The target is a GUN4 domain-containing protein from Oscillatoriales, an order of cyanobacteria. The site is a mostly helical surface that mixes glutamines and serines with aliphatic side chains, bordered by loops and both ends of the chain.

The target sequence is: MTGETPLPSRYHQLREFLDRQNWRAADRETKRLMLQIMAKETLGHWTSADYREFPCEDIQILDQLWVSSSRGRFGFSVQQQIYQSLAGPNVINTAICEAFGERLGWRVNGNWLYYNELRFSLQAPPGNLPWFGVSKPPANSLNLLEKIFVETADFLDVLTGGTSYKDKGECLMGGSLYFGAFSAFTLKRCNL

The binder is a nanobody, which starts as: EVQLQASGGGLVQAGGSLRLSCAASGRTSNIYAMAWFRQAPGKEREFVTAIFRIVGITSYTDSVKGRFTISRDNAKNTVYLEMNSLKPEDTAVYYCATRARAGIFDIENEKDYDYWGQGTQVTVSS

This is the structural model for those sequences.
């Protein structure tokens, strides 16, 4: 193999899912990898430091896997271009967050979709995947009732065939607001 | 400000082989993908093949699949095109191109590539 660097083995499962166009499994594996790389599996989400410290080589691998498998339709760099067309340099506000959600198809007719309402197909809008799944509330910010609700929503998702109550998007809680931080502190830092 | 130098073209008989190379210099740190396009006399330039720099994933136009192989040497910022079982219809000027920006990207659309080499002539005789 002349001059090629092998894809690190931790990415082999993601590549297989993407090669088979198993978009849902690919999206879940992407979240798992991002948490694993920052040792945040137990916490279940990134802290503010993780946005600034996530390795650029890993975000570049993740992006190129998604872009190449979707013929340029999905990937963090696709989302970054769309975000920057709406936000301009380093502007984060509610109107931009909502417009971004509409453009990606995370928000439809003014309503944030639940994760299981996504299409998981190439017919979805450009940038619809990956979902920025590290945006869940920190466990230490949930009271007991909220924790029961989140766990019940996962159970109801199984029963209802794909509606997830825990992933109902809102600008403060949805992927769009956290994408602004991701855009500024991870993607831009890593030239995406 | 990426400069591309394509080389390796020439005259070859049908069934023969050639190896093209494209060396990139200048601001190469942001190269996202590199591609080969070709333009036959009197025809529009068409996509041949591309490779993503980091992950090494490749794409090929249908008429060259199984005959052409693109590869890369990231340490040298160079891509290669191994062309086997050449046919007269492969006769063209072959151009290398780079995508140096991220974002929405149609890998087969020449307008999505930022920098272009001068080209190298490939002539396949009967």
């Amino acid at each position: 193999m002349t001059g090629e660097t092998p894809l690190p083995s931790r990415y082999h499962q993601l590549r297989e899912f993407l090669d088979r166009q198993n978009w849902r499994a690919a999206d879940r594996e992407t979240k798992r990898l991002m948490l694993q790389i920052m040792a945040k599996e137990t916490l279940g989400h990134w802290t503010s430091a993780d946005y600034r410290e996530f390795p650029c080589e890993d975000i570049q691998i993740l992006d190129q896997l998604w872009v190449s498998s979707s013929r340029g339709r999905f990937g963090f760099s696709v989302q970054q271009q769309i975000y920057q067309s709406l936000a301009g340099p380093n502007v984060i506000n509610t109107a931009i967050c909502e417009a971004f959600g509409e453009r990606l198809g995370w928000r439809v007719n003014g309503n944030w979709l639940y994760y299981n309402e996504l299409r998981f197909s190439l017919q979805a809008p450009p940038g619809n995947l990956p979902w920025f799944g590290v945006s869940k509330p920190p466990a230490n910010s949930l009271n007991l009732l909220e924790k029961i609700f989140v766990e019940t929503a996962d159970f109801l998702d199984v029963l209802t065939g794909g509606t997830s109550y825990k992933d109902k998007g809102e600008c403060l809680m949805g992927g769009s607001l956290y994408f602004g931080a991701f855009s500024a502190f991870t993607l831009k830092r890593c030239n995406l | 400000e990426v400069q591309l130098q394509a080389s390796g073209g020439g005259l070859v008989q049908a069934g023969g082989s050639l190896r093209l190379s494209c060396a990139a210099s200048g601001r190469t740190s942001n190269i996202y993908a590199m591609a080969w396009f070709r333009q036959a006399p009197g025809k529009e330039r068409e996509f041949v093949t591309a490779i993503f720099r980091i992950v090494g994933i490749t794409s090929y136009t249908d008429s060259v699949k199984g005959r052409f192989t693109i590869s890369r040497d990231n340490a040298k910022n160079t891509v290669y095109l191994e062309m086997n079982s050449l046919k007269p219809e492969d006769t063209a000027v072959y151009y290398c191109a780079t995508r140096a920006r991220a974002g929405i990207f149609d890998i087969e659309n020449e307008k999505d590539y930022d920098y272009w080499g001068q080209g190298t002539q490939v002539t396949v005789s009967s």

Numbering is sequential along each chain, with no antibody scheme. Every structure and outcome here is a computational prediction, and none is a laboratory measurement.

At the start, binder Tyr32 in CDR1 and Phe52, Ile54 and Val55 in CDR2 gather around target Gln64, while CDR3 reaches target Ser77, Val78 and Gln81. All mutations are in the binder, and each variant is compared with the baseline, the best design so far.

What happens with p.Asn30Thr/p.Phe52Leu/p.Ala102Tyr/p.Phe105Leu, which alters all three CDRs? Predicted affinity is much lower, and the starting design stays. In the baseline, Phe52 rests against target Gln64, Val67 and Ser68, Ala102 meets target Leu192, and the other two make only light contact. The variant cannot be placed reliably, so its contacts are unknown and no single mutation can take the blame.

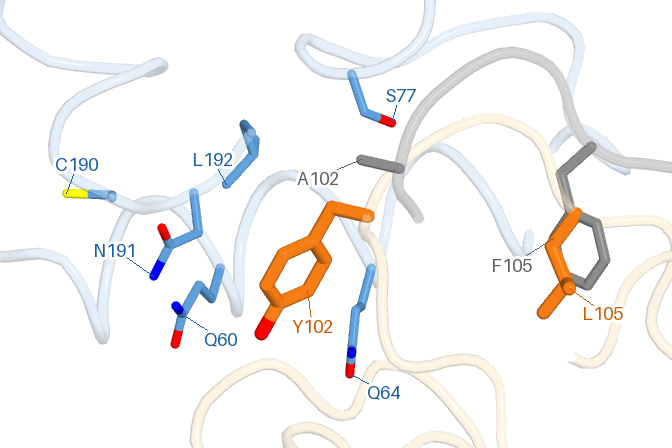
The p.Ala102Tyr/p.Phe105Leu mutations near target Gln64, Ser77 and Leu192, with old side chains gray, new ones orange and target residues blue. These views use one predicted model apiece and draw its polar contacts as dashes; a bond that most other predictions lack is treated as absent in the text.

How does p.Phe52His fare on its own? It is predicted to impair binding severely. The phenyl ring that lies against target Gln64, Val67 and Ser68 becomes a smaller, more polar imidazole, and no dependable binding arrangement emerges. Aromatic character alone seems insufficient for this patch.

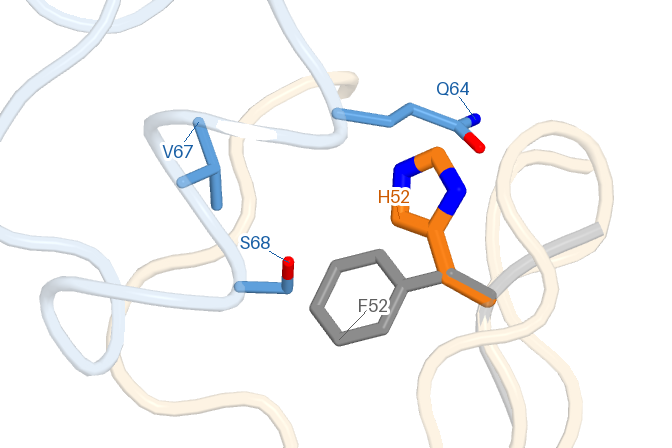
The p.Phe52His variant laid onto the earlier design's pose, beside target Gln64, Val67 and Ser68.

What about p.Ile104Asn, which puts an amide into CDR3? Predicted affinity is essentially unchanged, and the mutation is not kept. Asn104 retains the contact with target Val78 and the backbone hydrogen bond to Gln81, but gives up isoleucine's packing against Gln81. Binder Asp106 gains a salt bridge with target Arg71, which may offset the loss.

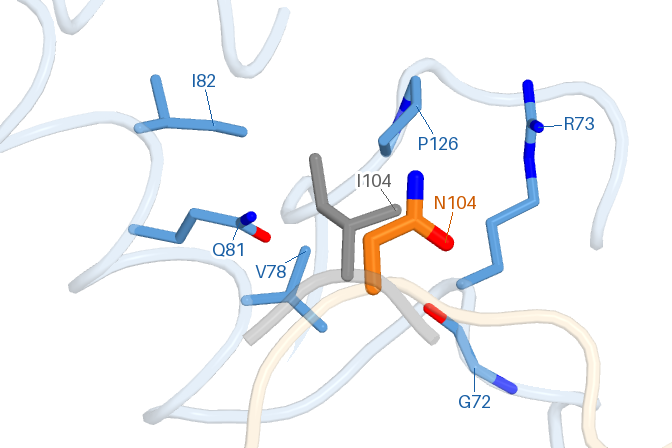
The p.Ile104Asn mutation among target Val78, Gln81, Ile82 and Pro126.

Does p.Ile54Ser, in CDR2, help or hurt? The modelled interaction gets weaker. Baseline Ile54 fits against target Gln60, Ile61 and Gln64 and makes a backbone hydrogen bond to Gln64. The variant's placement is uncertain, but a small, polar serine probably cannot cover the same surface.

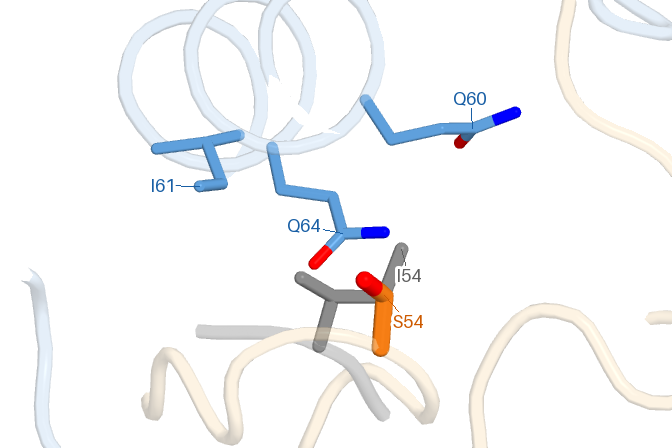
The p.Ile54Ser mutation facing target Gln60, Ile61 and Gln64.

And p.Ile54Thr, at the same position? This variant underperforms badly in silico, again without a trustworthy pose, so Ile54 stays. Threonine shares isoleucine's beta branch, which suggests that target Gln60, Ile61 and Gln64 need hydrocarbon bulk more than branching. Why threonine fares worse than serine is unclear.

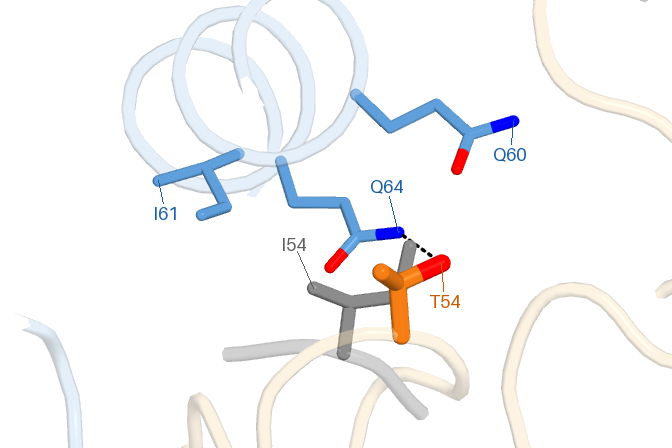
The p.Ile54Thr mutation with target Gln60, Ile61 and Gln64.

What does an added hydroxyl do, as in p.Phe52Tyr? It is predicted to improve binding greatly, and this variant becomes the baseline. Tyr52 meets the same target residues as phenylalanine, Gln64, Val67 and Ser68, with no new hydrogen bond, so the contacts do not explain the gain. Set beside histidine, the result suggests that the position favors a six-membered ring and welcomes polarity at its tip.

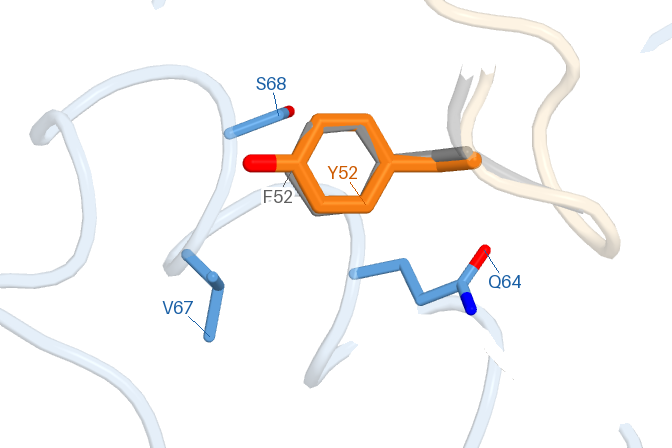
The p.Phe52Tyr mutation beside target Gln64, Val67 and Ser68.

How does this baseline respond to p.Tyr32Arg/p.Arg53Gly/p.Ile57Ala/p.Gly103Glu? Predicted affinity is far lower, and the set is dropped. Beforehand, Tyr32 hydrogen-bonds to target Asp63 and Gln64, Arg53 grazes Gln64, Ile57 leans on Arg15 and Ser68, and Gly103 makes a backbone hydrogen bond to Ser77. Several supports are thus altered together, and with the variant's pose unresolved, their effects cannot be separated.

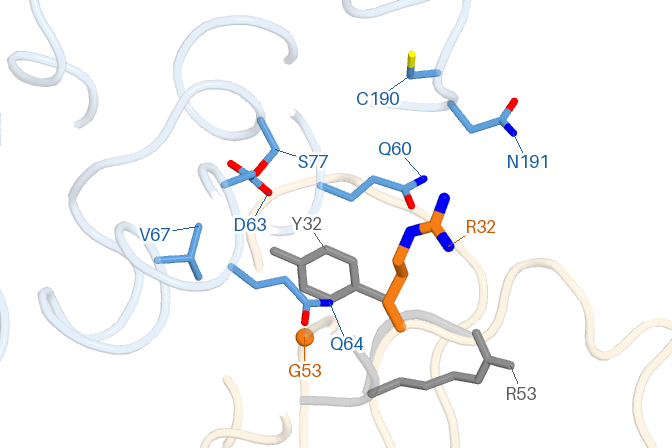
The p.Tyr32Arg/p.Arg53Gly mutations, with the variant laid onto the earlier design's pose, near target Asp63, Gln64 and Val67.

What comes of lengthening a CDR3 side chain with p.Ala102Met? The modelled interaction gets much weaker. In the current baseline, Ala102 only brushes target Asp63, Ser77, Gln81 and Leu192. Methionine settles against Leu192, but binder Gly103 loses its backbone hydrogen bond to target Ser77, and framework Arg72 loses its salt bridge with target Glu4. The extra bulk may shift the binder, costing more than the new packing returns.

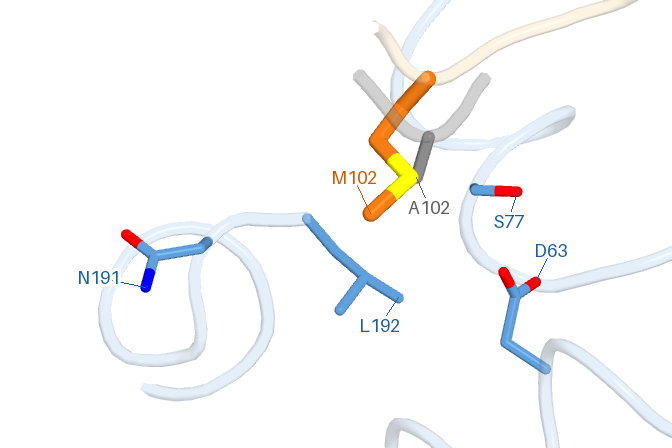
The p.Ala102Met mutation among target Asp63, Ser77, Asn191 and Leu192.

What if a nearby side chain shrinks, with p.Phe105Val? This is predicted to impair binding heavily. Phe105 has only glancing contact with target Val67 and Gly72, and valine similarly skims these and Arg71. However, the bond from binder Gly103 to target Ser77 disappears again. Position 105 may therefore help shape the loop even though it offers little direct contact.

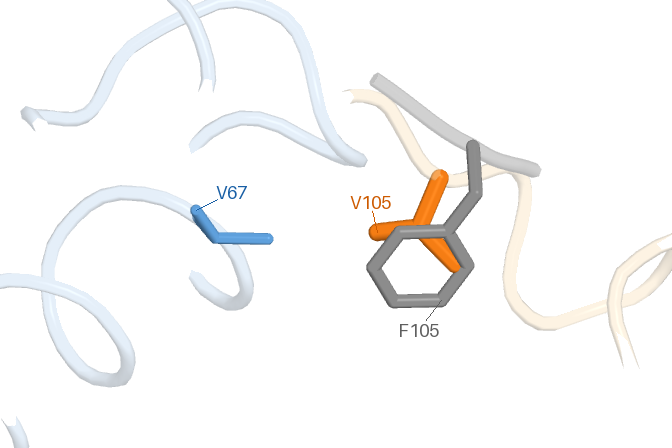
The p.Phe105Val mutation next to target Val67.

Where does p.Arg53Ser/p.Gly56Tyr/p.Ile57Tyr/p.Ile104Asn lead? It underperforms by a wide margin in silico. Ser53 gains a hydrogen bond to target Gln64, and Tyr56 gains packing against Glu4 and a backbone hydrogen bond to Arg15. Tyr57 trades target Arg15 for Ser69, while Asn104 gives up packing against Gln81 and Ile82. Binder Ile54 and Val55 also both lose target Ile61. The new polar contacts may be poor payment for lost hydrophobic ones, though no mutation is isolated here.

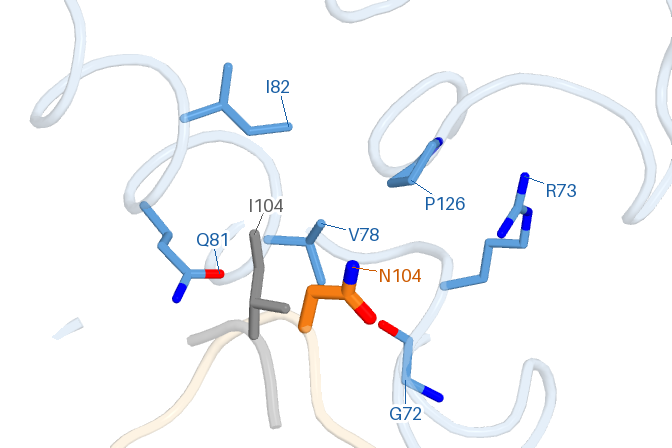
The p.Ile104Asn mutation of this variant, with target Val78, Gln81, Ile82 and Pro126.

What should we expect from p.Ile104Gln? Predicted affinity is higher, and Gln104 joins Tyr52 in the baseline. Glutamine keeps the contact with target Val78 and the backbone hydrogen bond to Gln81, while its other packing moves from Gln81 and Ile82 to Pro126. It is one methylene longer than asparagine, which made no difference on the starting design, so reach probably matters more than the amide alone.

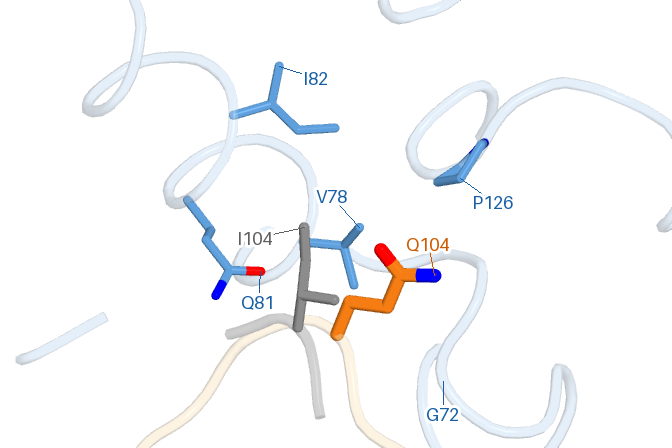
The p.Ile104Gln mutation among target Val78, Gln81, Ile82 and Pro126.

How about exchanging a charge for a ring with p.Arg53Tyr? The variant performs about the same in silico and is not adopted. Either side chain makes only marginal contact with target Gln64, so position 53 seems to contribute little directly. Binder Tyr52 loses its packing against Gln64, with no evident net cost.

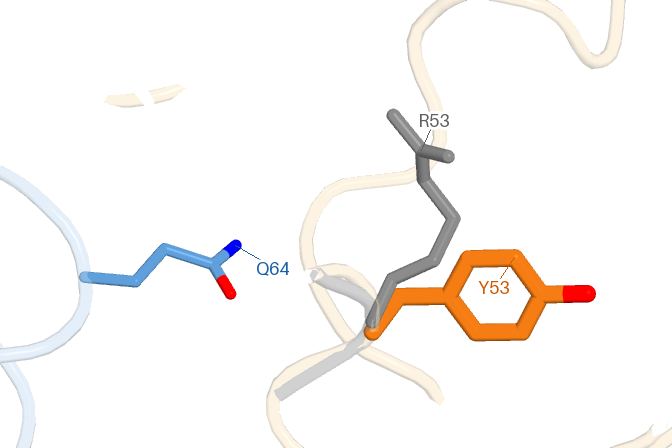
The p.Arg53Tyr mutation near target Gln64.

What does p.Ile57Tyr do when it comes alone? It is predicted to impair binding, and isoleucine stays. Tyrosine preserves the packing against target Arg15 and Ser68 and adds a hydrogen bond to Arg15, while binder Ala102 gains contact with target Leu192. These contacts do not account for the decline, a reminder that an extra hydrogen bond need not mean a better design.

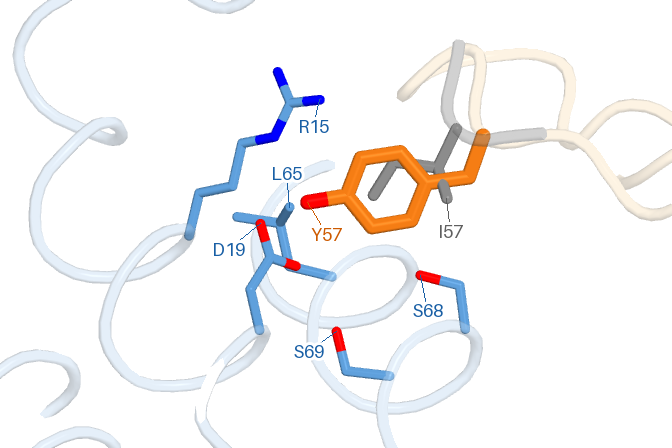
The p.Ile57Tyr mutation with target Arg15, Asp19, Ser68 and Ser69.

And if the neighboring glycine receives a side chain, through p.Gly56His? The modelled interaction gets far weaker. Gly56 merely grazes target Thr2, whereas histidine lies against Glu4, hydrogen-bonds to it and makes a backbone hydrogen bond to Arg15. Binder Phe105 and Asp106 gain contacts too, but Ile57 loses its packing against target Arg15. That loss may matter, or the CDR2 turn may need backbone angles that glycine adopts most easily.

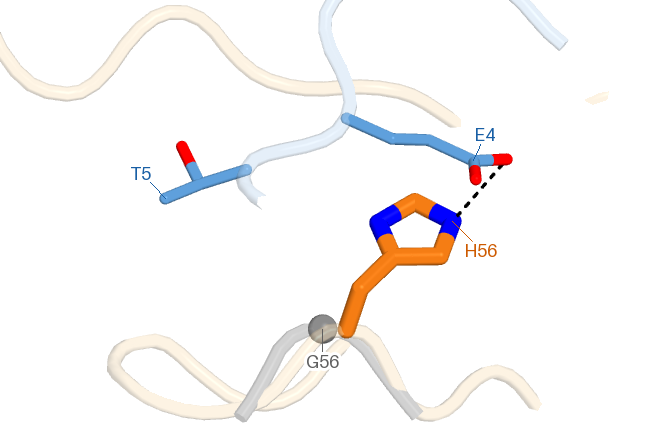
The p.Gly56His mutation beside target Glu4 and Thr5.

What is the effect of p.Ile31Arg/p.Arg53Leu/p.Ala102Gly/p.Phe105Ile? The variant outperforms the baseline in silico, and all four mutations are carried forward. Position 31 has no persistent target contact before or after. Leu53 still only skims target Gln64, as Ile105 does Val67, Arg71 and Gly72, and Gly102 retains just a light touch on Ser77. Binder Asn30 gains packing against target Asn191. The benefit may come from how the loops settle, but it belongs to the set as a whole.

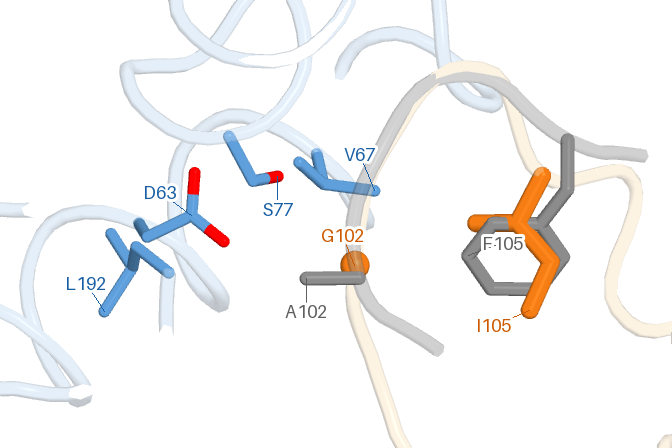
The p.Ala102Gly/p.Phe105Ile mutations with target Asp63, Val67, Ser77 and Leu192.

How does one extra carbon, in p.Val55Leu, play out? Predicted affinity is lower, so valine remains. Leucine keeps valine's contacts with target Leu7, Ile61, Gln64 and Leu65 and adds a hydrogen bond between its backbone and that of Thr5. Yet binder Ile54 loses target Ile61, and binder Ile57 loses target Arg15. The larger side chain appears to fit at its neighbors' expense.

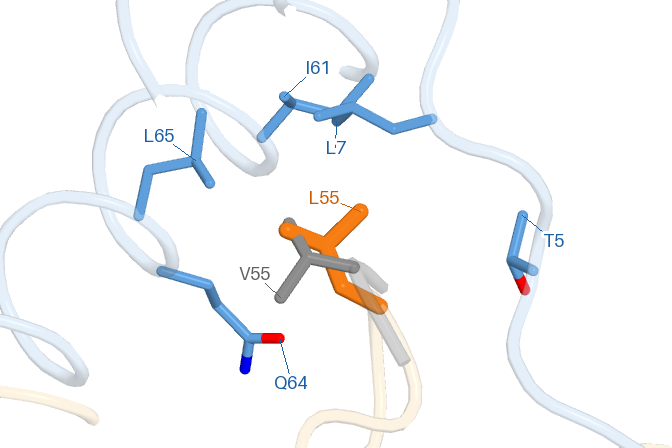
The p.Val55Leu mutation among target Thr5, Leu7, Ile61, Gln64 and Leu65.

What follows from p.Gly103Arg in CDR3? It is predicted to impair binding sharply and is discarded. Glycine's backbone hydrogen bond to target Ser77 gives way to a faint contact with Gln81, and binder Gln104 loses both its packing against Val78 and its backbone bond to Gln81. New contacts from binder Tyr52 to target Val67 and from binder Gly102 to target Asn191 do not compensate. Arginine probably pushes this stretch of the loop off the helix.

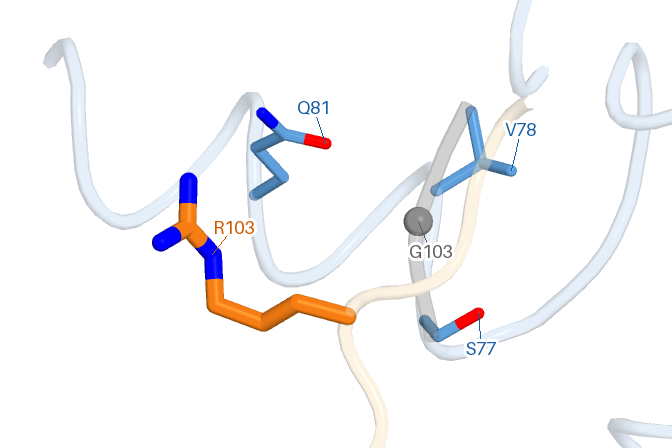
The p.Gly103Arg mutation near target Ser77, Val78 and Gln81.

The best design overall carries p.Ile31Arg/p.Phe52Tyr/p.Arg53Leu/p.Ala102Gly/p.Ile104Gln/p.Phe105Ile. Its predicted affinity is far higher than that of the starting nanobody, and its interface is modelled with confidence.

Its sequence is: EVQLQASGGGLVQAGGSLRLSCAASGRTSNRYAMAWFRQAPGKEREFVTAIYLIVGITSYTDSVKGRFTISRDNAKNTVYLEMNSLKPEDTAVYYCATRARGGQIDIENEKDYDYWGQGTQVTVSS

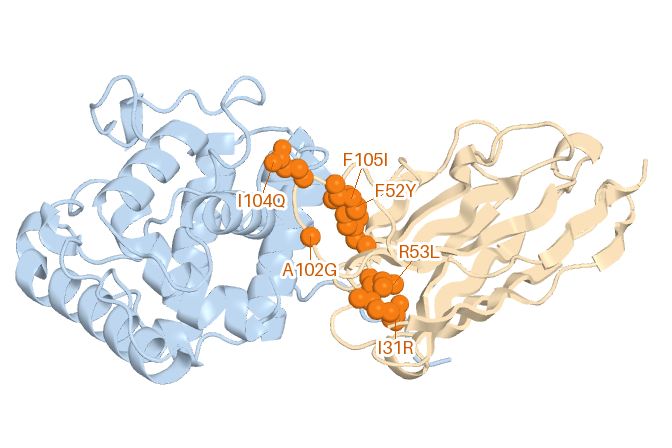
The whole final complex, with the target pale blue, the binder pale orange and side chains that differ from the start as orange spheres.

So what does this target want from a binder? The predictions favor a close fit around target Gln64, supplied by binder Tyr32, Tyr52, Ile54 and Val55, with Tyr32 also hydrogen-bonding to target Asp63. Tyrosine at 52 gives the largest single gain. Elsewhere in CDR2 they favor branched aliphatic side chains of particular sizes: Ile54 against target Ile61, Val55 against Leu7, Ile61 and Leu65, and Ile57 against Arg15 and Ser68, with glycine kept at 56.

In CDR3, the predictions favor a small residue at 102, glycine at 103 for its backbone bond to target Ser77, and glutamine at 104, which reaches target Val78 and Pro126 while keeping the backbone bond to Gln81. Position 53 appears tolerant, and isoleucine at 105 is supported only as part of a combination.

They disfavor histidine at 52, small polar residues at 54, the larger side chains tried at 55, 56, 57, 102 and 103, and valine at 105. Above all, they argue against gaining a new contact at the price of the Ser77 hydrogen bond or the packing around target Ile61.